# A nanobody against a Flavobacteriales cysteine dioxygenase

A loop phenylalanine, with a proline as its next neighbour, was the most distinctive residue of this site on cysteine dioxygenase from Flavobacteriales. The surrounding helices, strands and loops offered both nonpolar and charged side chains.

Target sequence: MKNTAGLQSLRQVLDDLVTKKPLSFEEICDLLFTYDYNDFNKIFPLSVTEVERGTYQRIPIYSGDVVAFIMLWGIDNCSAIHDHGNYDGRIKILKGSLTEVSYRKNSNFIEYDARTFANQGDIFAEELGGIHSIINNCEEISASLHIYRTSKLDLEGCKIFDTENRRIAILSKEATSCSWDLPENCYKEIFFI

Starting nanobody (VHH): QVQLQESGGGLVQAGGSLRLSCAASGRLASDLNMGWFRQAPGKEREFVAAVTAEDGSTYYADSVKGRFTISRDNAKNTVFLQMNSLKPEDTAVYYCAGNYNSRISEDPFMYQYWGKGTQVTVSS

The predicted pose of the binder on its target:
Amino acid sequence: MKNTAGLQSLRQVLDDLVTKKPLSFEEICDLLFTYDYNDFNKIFPLSVTEVERGTYQRIPIYSGDVVAFIMLWGIDNCSAIHDHGNYDGRIKILKGSLTEVSYRKNSNFIEYDARTFANQGDIFAEELGGIHSIINNCEEISASLHIYRTSKLDLEGCKIFDTENRRIAILSKEATSCSWDLPENCYKEIFFI
Amino acid sequence: QVQLQESGGGLVQAGGSLRLSCAASGRLASDLNMGWFRQAPGKEREFVAAVTAEDGSTYYADSVKGRFTISRDNAKNTVFLQMNSLKPEDTAVYYCAGNYNSRISEDPFMYQYWGKGTQVTVSS
């Protein structure tokens, strides 16, 4: 639903978010989720950003009382299993598809809970305390728009989980992603279970 | 993939000058807005200056206005930070940063590419 009469351009919307009175988290979600991949790609270099297999790239969209960014998920990419201890959010699939694998705590560690398959246009919530991993199952790069209820995207204190090696890491302030492949100073502690 | 490489850091006496460079390489590097952030030990990374790709507009943090000048050589995809009248409080690791957004932001979150940093030390 792009370029129809009565819908503001995404560029104007983003300008208004910066220059006018702040909107609430809910209002920002309702507003930005009306736009599709092609609208964002006119402003941000989504289609021309290189994403290696097994990795992702983050394209920042907005920063204020909430933060918004687009994740470009490489082919075969799978985020580390991680929790959301500090803020909640909403995700819209802009292109391709993603699978969310959720986990729950048990007495010793975590265990598989469910899979949720999300297709282009789907919107889902990331709740406080949720534990999950995100997988790109497509044979192409998938894109998702993320909006989080926070003024800073800060990973300090977030946990990542490795079910195969039965370990948990607590991320430091230096962490840039939920990954086991970061420099050592990105981990406050690593526990073996 | 875009890569940013800083150079020109070092030790200088208060009142002195340094010039930092940041070379951008990779596909679409010429389209990046580019700027500088700095981080002193124990402090958060803070905005210093930026220049847009589109029209070369420049922006400065209040703490460096009048002392620092940012400039850009589009043919070489290189950005320079001329730092004059340096003070001990300018001591920090200086990071080059880049983004494709149409607007300059002082928020580090809005920058997608970062260099590894270059140390600037201003002695009294």

Every structure and binding change described here was predicted by a computational model, not observed. Numbering runs sequentially along each chain rather than by an antibody scheme. All replacements were in the binder, and each mutant was built on the running best and compared with it. At first this was the starting design, which could not be placed reliably on the target.

## The CDR1 and CDR3 loops

Phe109Trp, in CDR3, ranked lower than the start. It enlarged an aromatic side chain, but neither design had a dependable pose, so contacts could not explain the result.

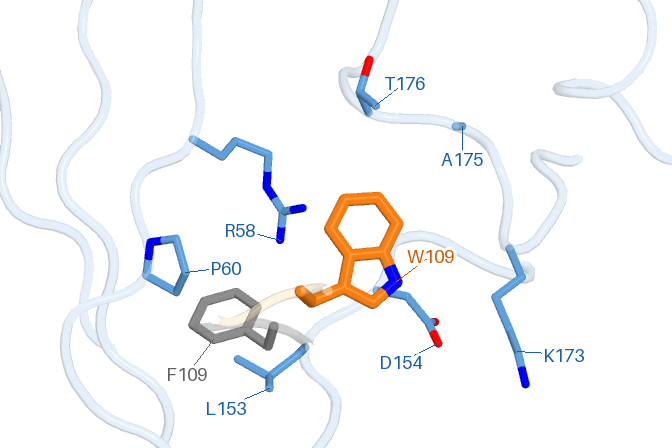
Phe109Trp, with the old side chain gray, the new one orange and target residues, including Leu153, Asp154 and Thr176, blue. Each close-up shows one of several predicted models, with close polar atoms joined by dashes; the discussion ignores those that don't recur across predictions.

Arg103Phe, also in CDR3, was predicted to be harmful. Trading a flexible cation for a nonpolar ring left the binding mode unresolved.

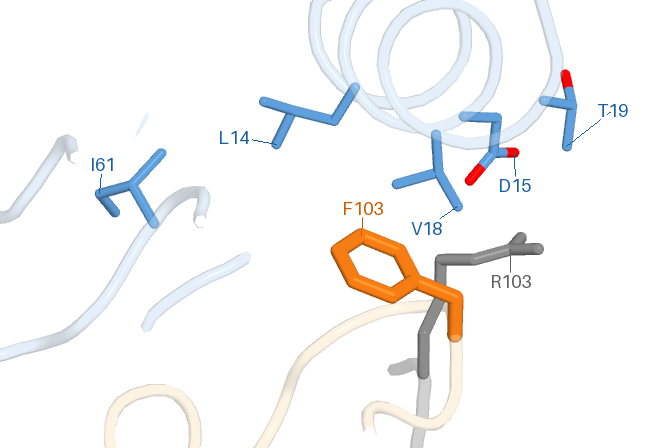
Arg103Phe, shown with target Asp15, Val18 and Ile61.

In CDR1, Arg27Val lowered the predicted affinity. The side chain became short, branched and neutral, and the binder's placement stayed uncertain.

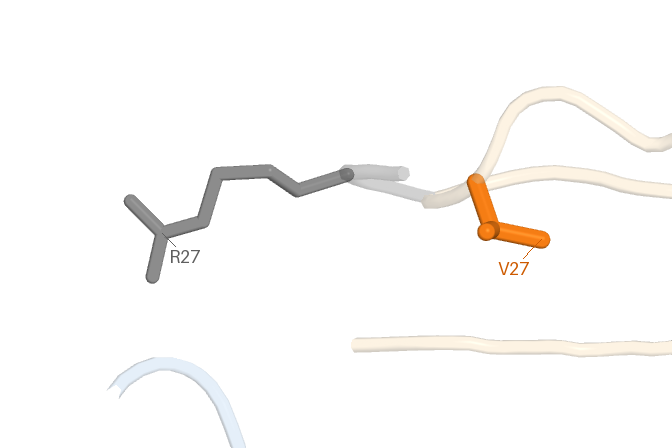
Arg27Val, with the old binder laid onto the new pose and no target residue near enough to draw.

Asn101His with Phe109Tyr was expected to hurt. These CDR3 replacements added an imidazole and a hydroxyl, but no trustworthy interface emerged, and their effects could not be separated.

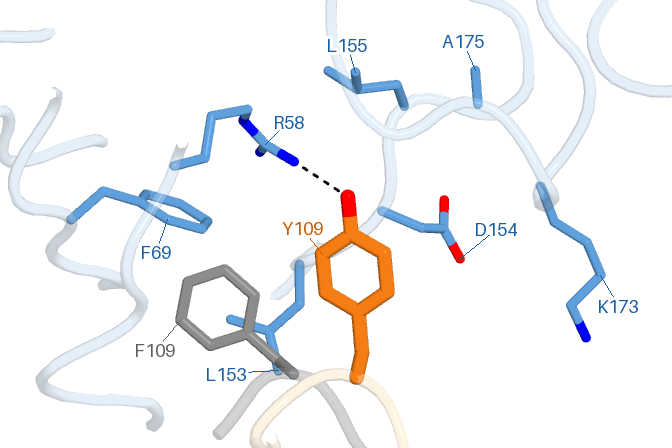
Phe109Tyr, shown with target Arg58, Phe69 and Leu153.

Tyr100Val with Tyr111Arg ranked lower. CDR3 lost two aromatic rings and gained a positive charge, again without contacts firm enough to interpret.

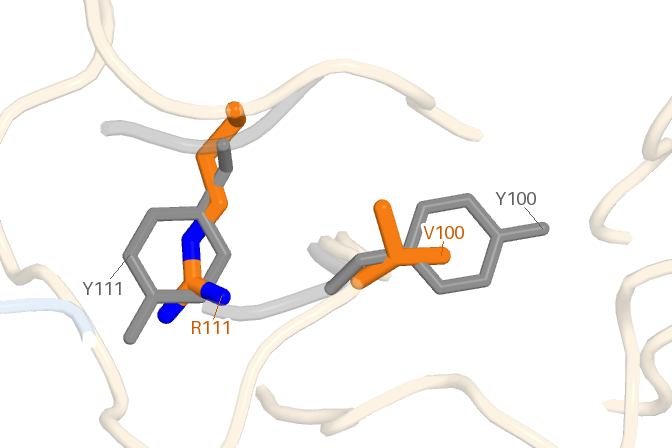
Tyr100Val and Tyr111Arg, with the old binder laid onto the new pose and no target residue within drawing range.

Arg27Tyr was predicted to be damaging. Like valine, tyrosine removed the charge at this position without settling the pose. The start remained the running best.

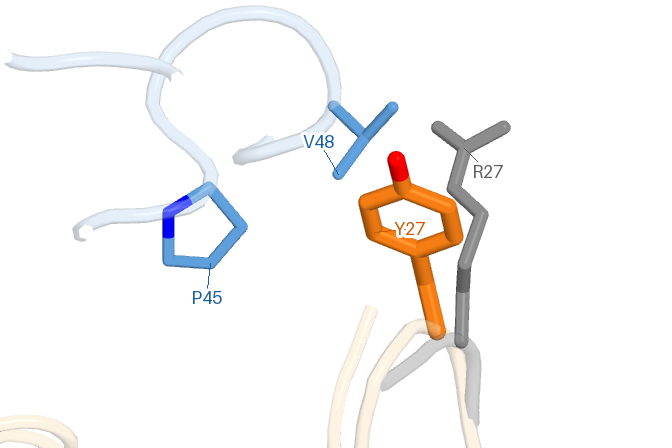
Arg27Tyr near target Pro45 and Val48, with the old binder laid onto the new pose.

## Binder position 103 and its neighbours

Leu28Phe in CDR1, combined with Arg103Tyr in CDR3, gave a lower predicted affinity. With both rings added, the binder still had no convincing placement.

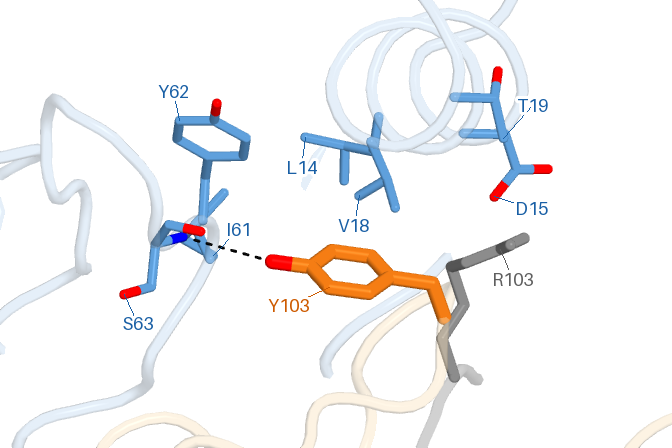
Arg103Tyr in the double mutant, shown with target Leu14, Val18 and Tyr62.

Arg103Tyr alone ranked higher and became the running best. A well-defined pose appeared, in which binder Tyr103 rested against Val18 in a target helix. A flat ring plausibly covered this nonpolar side chain better than arginine did. Yet phenylalanine had ranked lower here, so the hydroxyl seemed to matter too, for reasons the contacts did not reveal. The comparison also identified Leu28Phe as the liability in the preceding mutant.

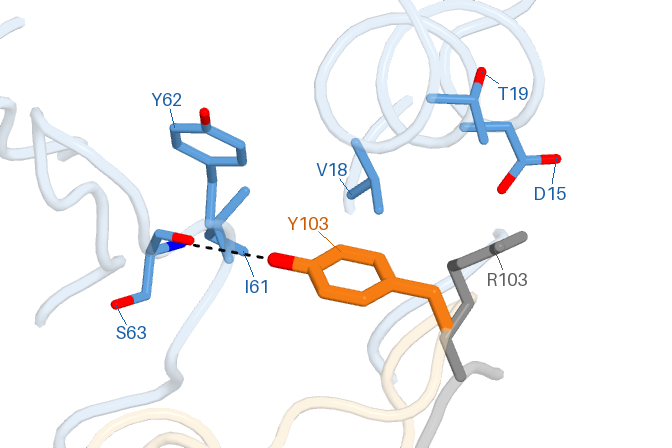
Arg103Tyr, shown with target Asp15, Val18 and Tyr62.

Tyr103Glu with Phe109Asp was predicted to be severely damaging. In the running best, Tyr103 touched target Val18, while binder Phe109 lay against target Pro60, Ser63, Val67, Phe69 and Leu153. The mutant lost its defined pose. Carboxylates are costly to strip of water and probably suited these largely nonpolar surfaces poorly, although the share of each replacement was unknown.

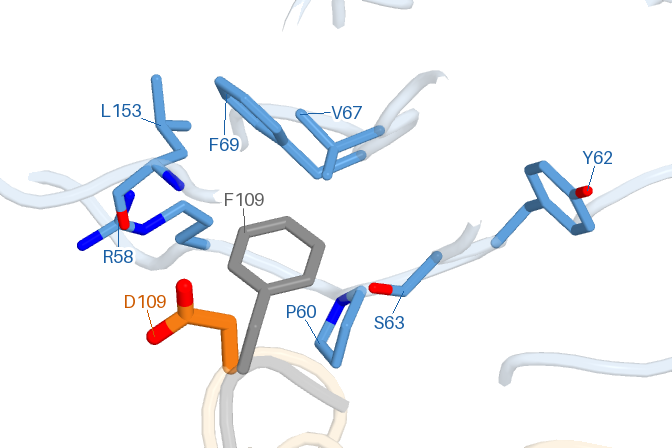
Phe109Asp, laid onto the earlier design's pose, with target Pro60, Val67, Phe69 and Leu153.

Tyr100Phe with Tyr103Gly was predicted to be tolerated, ranking about level with the running best, and was not kept. Binder Phe100 met target Pro45 as the tyrosine had, suggesting that the ring sufficed for this contact. Gly103 made no lasting contact, and packing also disappeared between binder Arg27 and target Val48, and between binder Ser102 and target Arg11. Either the Val18 contact was dispensable or Phe100 compensated for its loss.

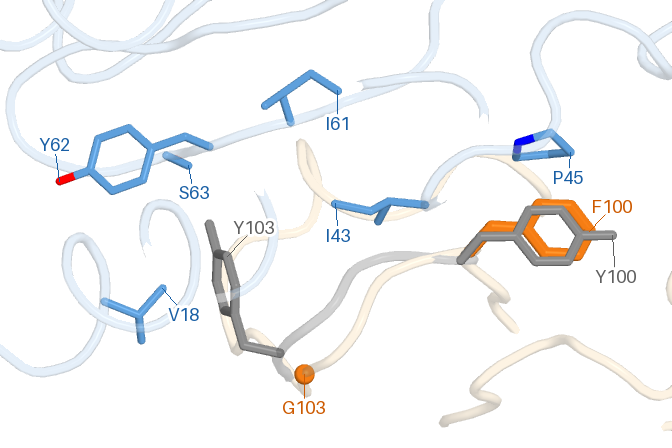
Tyr100Phe and Tyr103Gly, shown with target Val18, Ile43 and Pro45.

Tyr100Thr with Asp107Ile ranked far lower. These CDR3 replacements removed the ring that lay on target Pro45 and the carboxylate of a residue that had hydrogen-bonded to target Ser63. No reliable pose remained, and either loss could have been responsible.

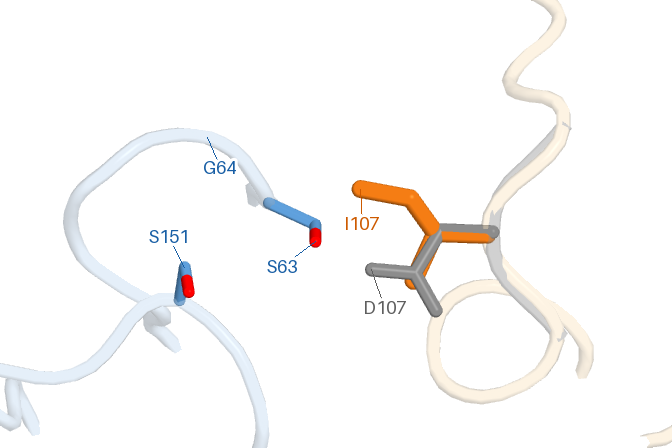
Asp107Ile, laid onto the earlier design's pose, with target Ser63, Gly64 and Ser151.

## The target's Pro45 loop and the nearby strand

Leu28Gly was expected to hurt. The CDR1 leucine had nestled against target Pro45 and Val48, and the mutant's placement became uncertain. Glycine removes packing surface and frees the backbone, either of which may have mattered in this background.

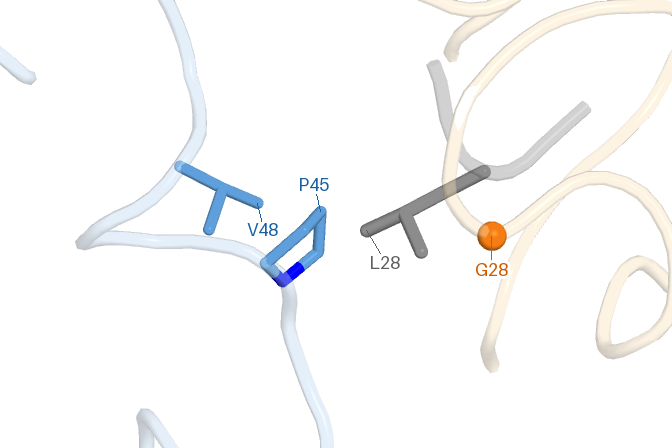
Leu28Gly, shown with target Pro45 and Val48.

For Arg27Trp with Gln112Trp, the predicted affinity was far lower. Binder Arg27 had leaned on target Val48, and Gln112, in CDR3, on target Ile59. The mutant could not be placed with confidence. Rigid indoles may have fitted poorly where flexible chains had lain, but neither replacement was tested alone.

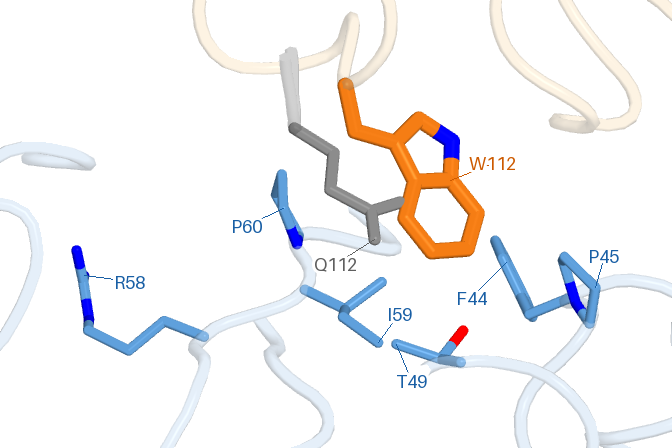
Gln112Trp, shown with target Phe44, Ile59 and Pro60.

Leu28Gly with Asn101Gln was predicted to be advantageous, and both were carried forward. Gly28 gave up the packing on target Pro45 and Val48, and binder Ser102 lost touch with target Arg11. In CDR3, however, Asn101 had only grazed target Phe44, whereas Gln101 packed against Phe44 and Ile61 and hydrogen-bonded to the backbone of Pro60.

Because Leu28Gly alone had ranked lower, the gain could be traced to Asn101Gln, at least alongside Gly28. One extra methylene probably let the same amide group reach the target strand.

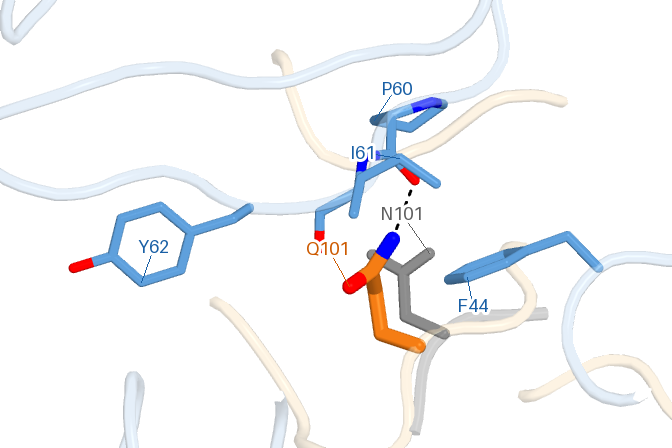
Asn101Gln, shown with target Phe44, Pro60 and Ile61.

## Around binder positions 107 and 109

Asn33Thr with Phe109Trp ranked far higher and became the running best. Position 33, in CDR1, had no persistent target contact before or after. Binder Phe109 had by then been lying against target Arg58, Val67 and Phe69, whereas Trp109 lay against Leu153, Asp154 and Thr176 in the target's loops. Elsewhere, binder framework residue Glu44 gained a salt bridge to target Lys173. Binder Tyr100 also gained packing on target Ile43 and a hydrogen bond from its own backbone to target Arg11.

The broader indole may have spanned those loops and helped reseat the binder. Still, Phe109Trp alone had ranked lower in the starting design, so any benefit apparently depended on the earlier replacements or on Thr33, which could have acted indirectly. Neither member of the pair could take sole credit.

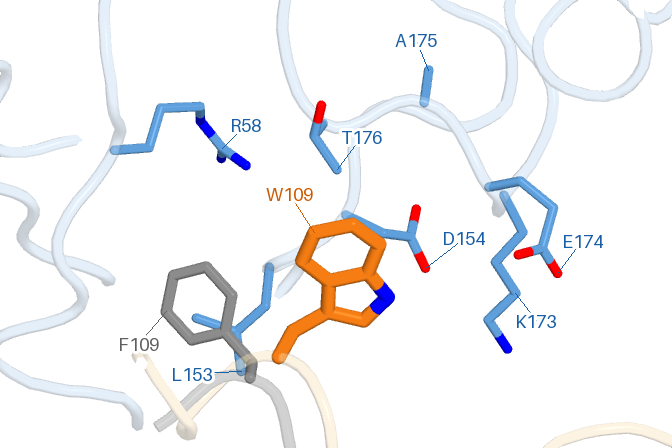
Phe109Trp, shown with target Leu153, Asp154, Lys173 and Thr176.

Asp107Asn was predicted to be harmful and was not kept. At this stage binder Asp107 rested on target Leu153, and Asn107 did the same, so the contacts did not explain the drop. The two residues are nearly identical in shape, which suggested a role for the charge, perhaps in holding CDR3's conformation.

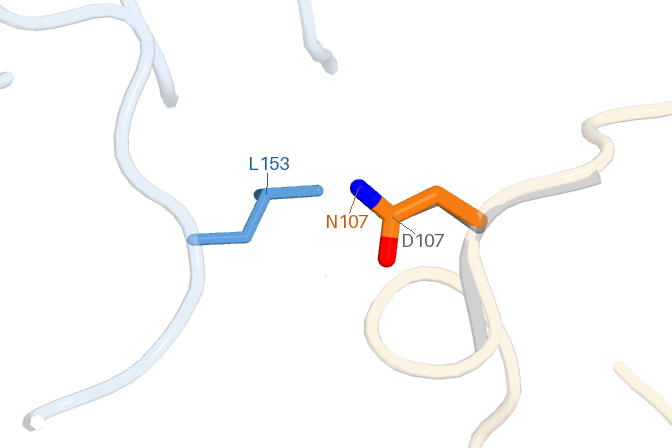
Asp107Asn, shown with target Leu153.

## The interface as a whole

The overall best design carried Leu28Gly, Asn33Thr, Asn101Gln, Arg103Tyr and Phe109Trp. It ranked far higher than the start, and its interface was predicted with confidence.

Final sequence: QVQLQESGGGLVQAGGSLRLSCAASGRGASDLTMGWFRQAPGKEREFVAAVTAEDGSTYYADSVKGRFTISRDNAKNTVFLQMNSLKPEDTAVYYCAGNYQSYISEDPWMYQYWGKGTQVTVSS

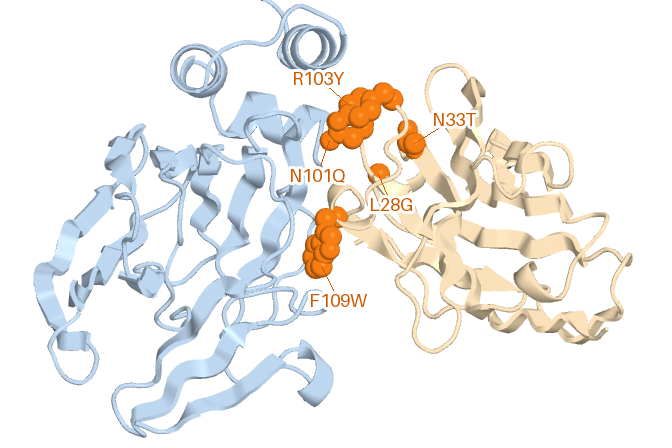
The final complex, with the target pale blue, the binder pale orange and side chains that differ from the start as orange spheres.

The predictions favored an interface carried by CDR3, with aromatic rings on the target's nonpolar patches. Binder Tyr100 covered target Ile43, Phe44 and Pro45, and binder Trp109 covered target Leu153, Asp154 and Thr176. Tyrosine was preferred at binder position 103, against target Val18, although glycine was tolerated there alongside Phe100. Binder Met110, never varied, supplied further packing on target Pro60, Tyr62, Ser63 and Leu153.

Among polar residues, the predictions favored aspartate over asparagine at binder position 107, and at 101 a glutamine long enough to reach the target backbone, at Ile61 in the final pose. Binder Ser102 added a hydrogen bond to target Asp15, and binder Glu44 a salt bridge to target Lys173. The binder's Gln1 hydrogen-bonded to the target backbone at Val48 and Glu50, while its Arg27 and Gln112 rested on target Val48 and Ile59 respectively.

The predictions disfavored every tested replacement of binder Arg27, as well as phenylalanine at 28 or 103. They weighed most heavily against three paired changes: acidic residues at 103 and 109, tryptophans at 27 and 112, and loss of the ring at 100 together with the aspartate at 107.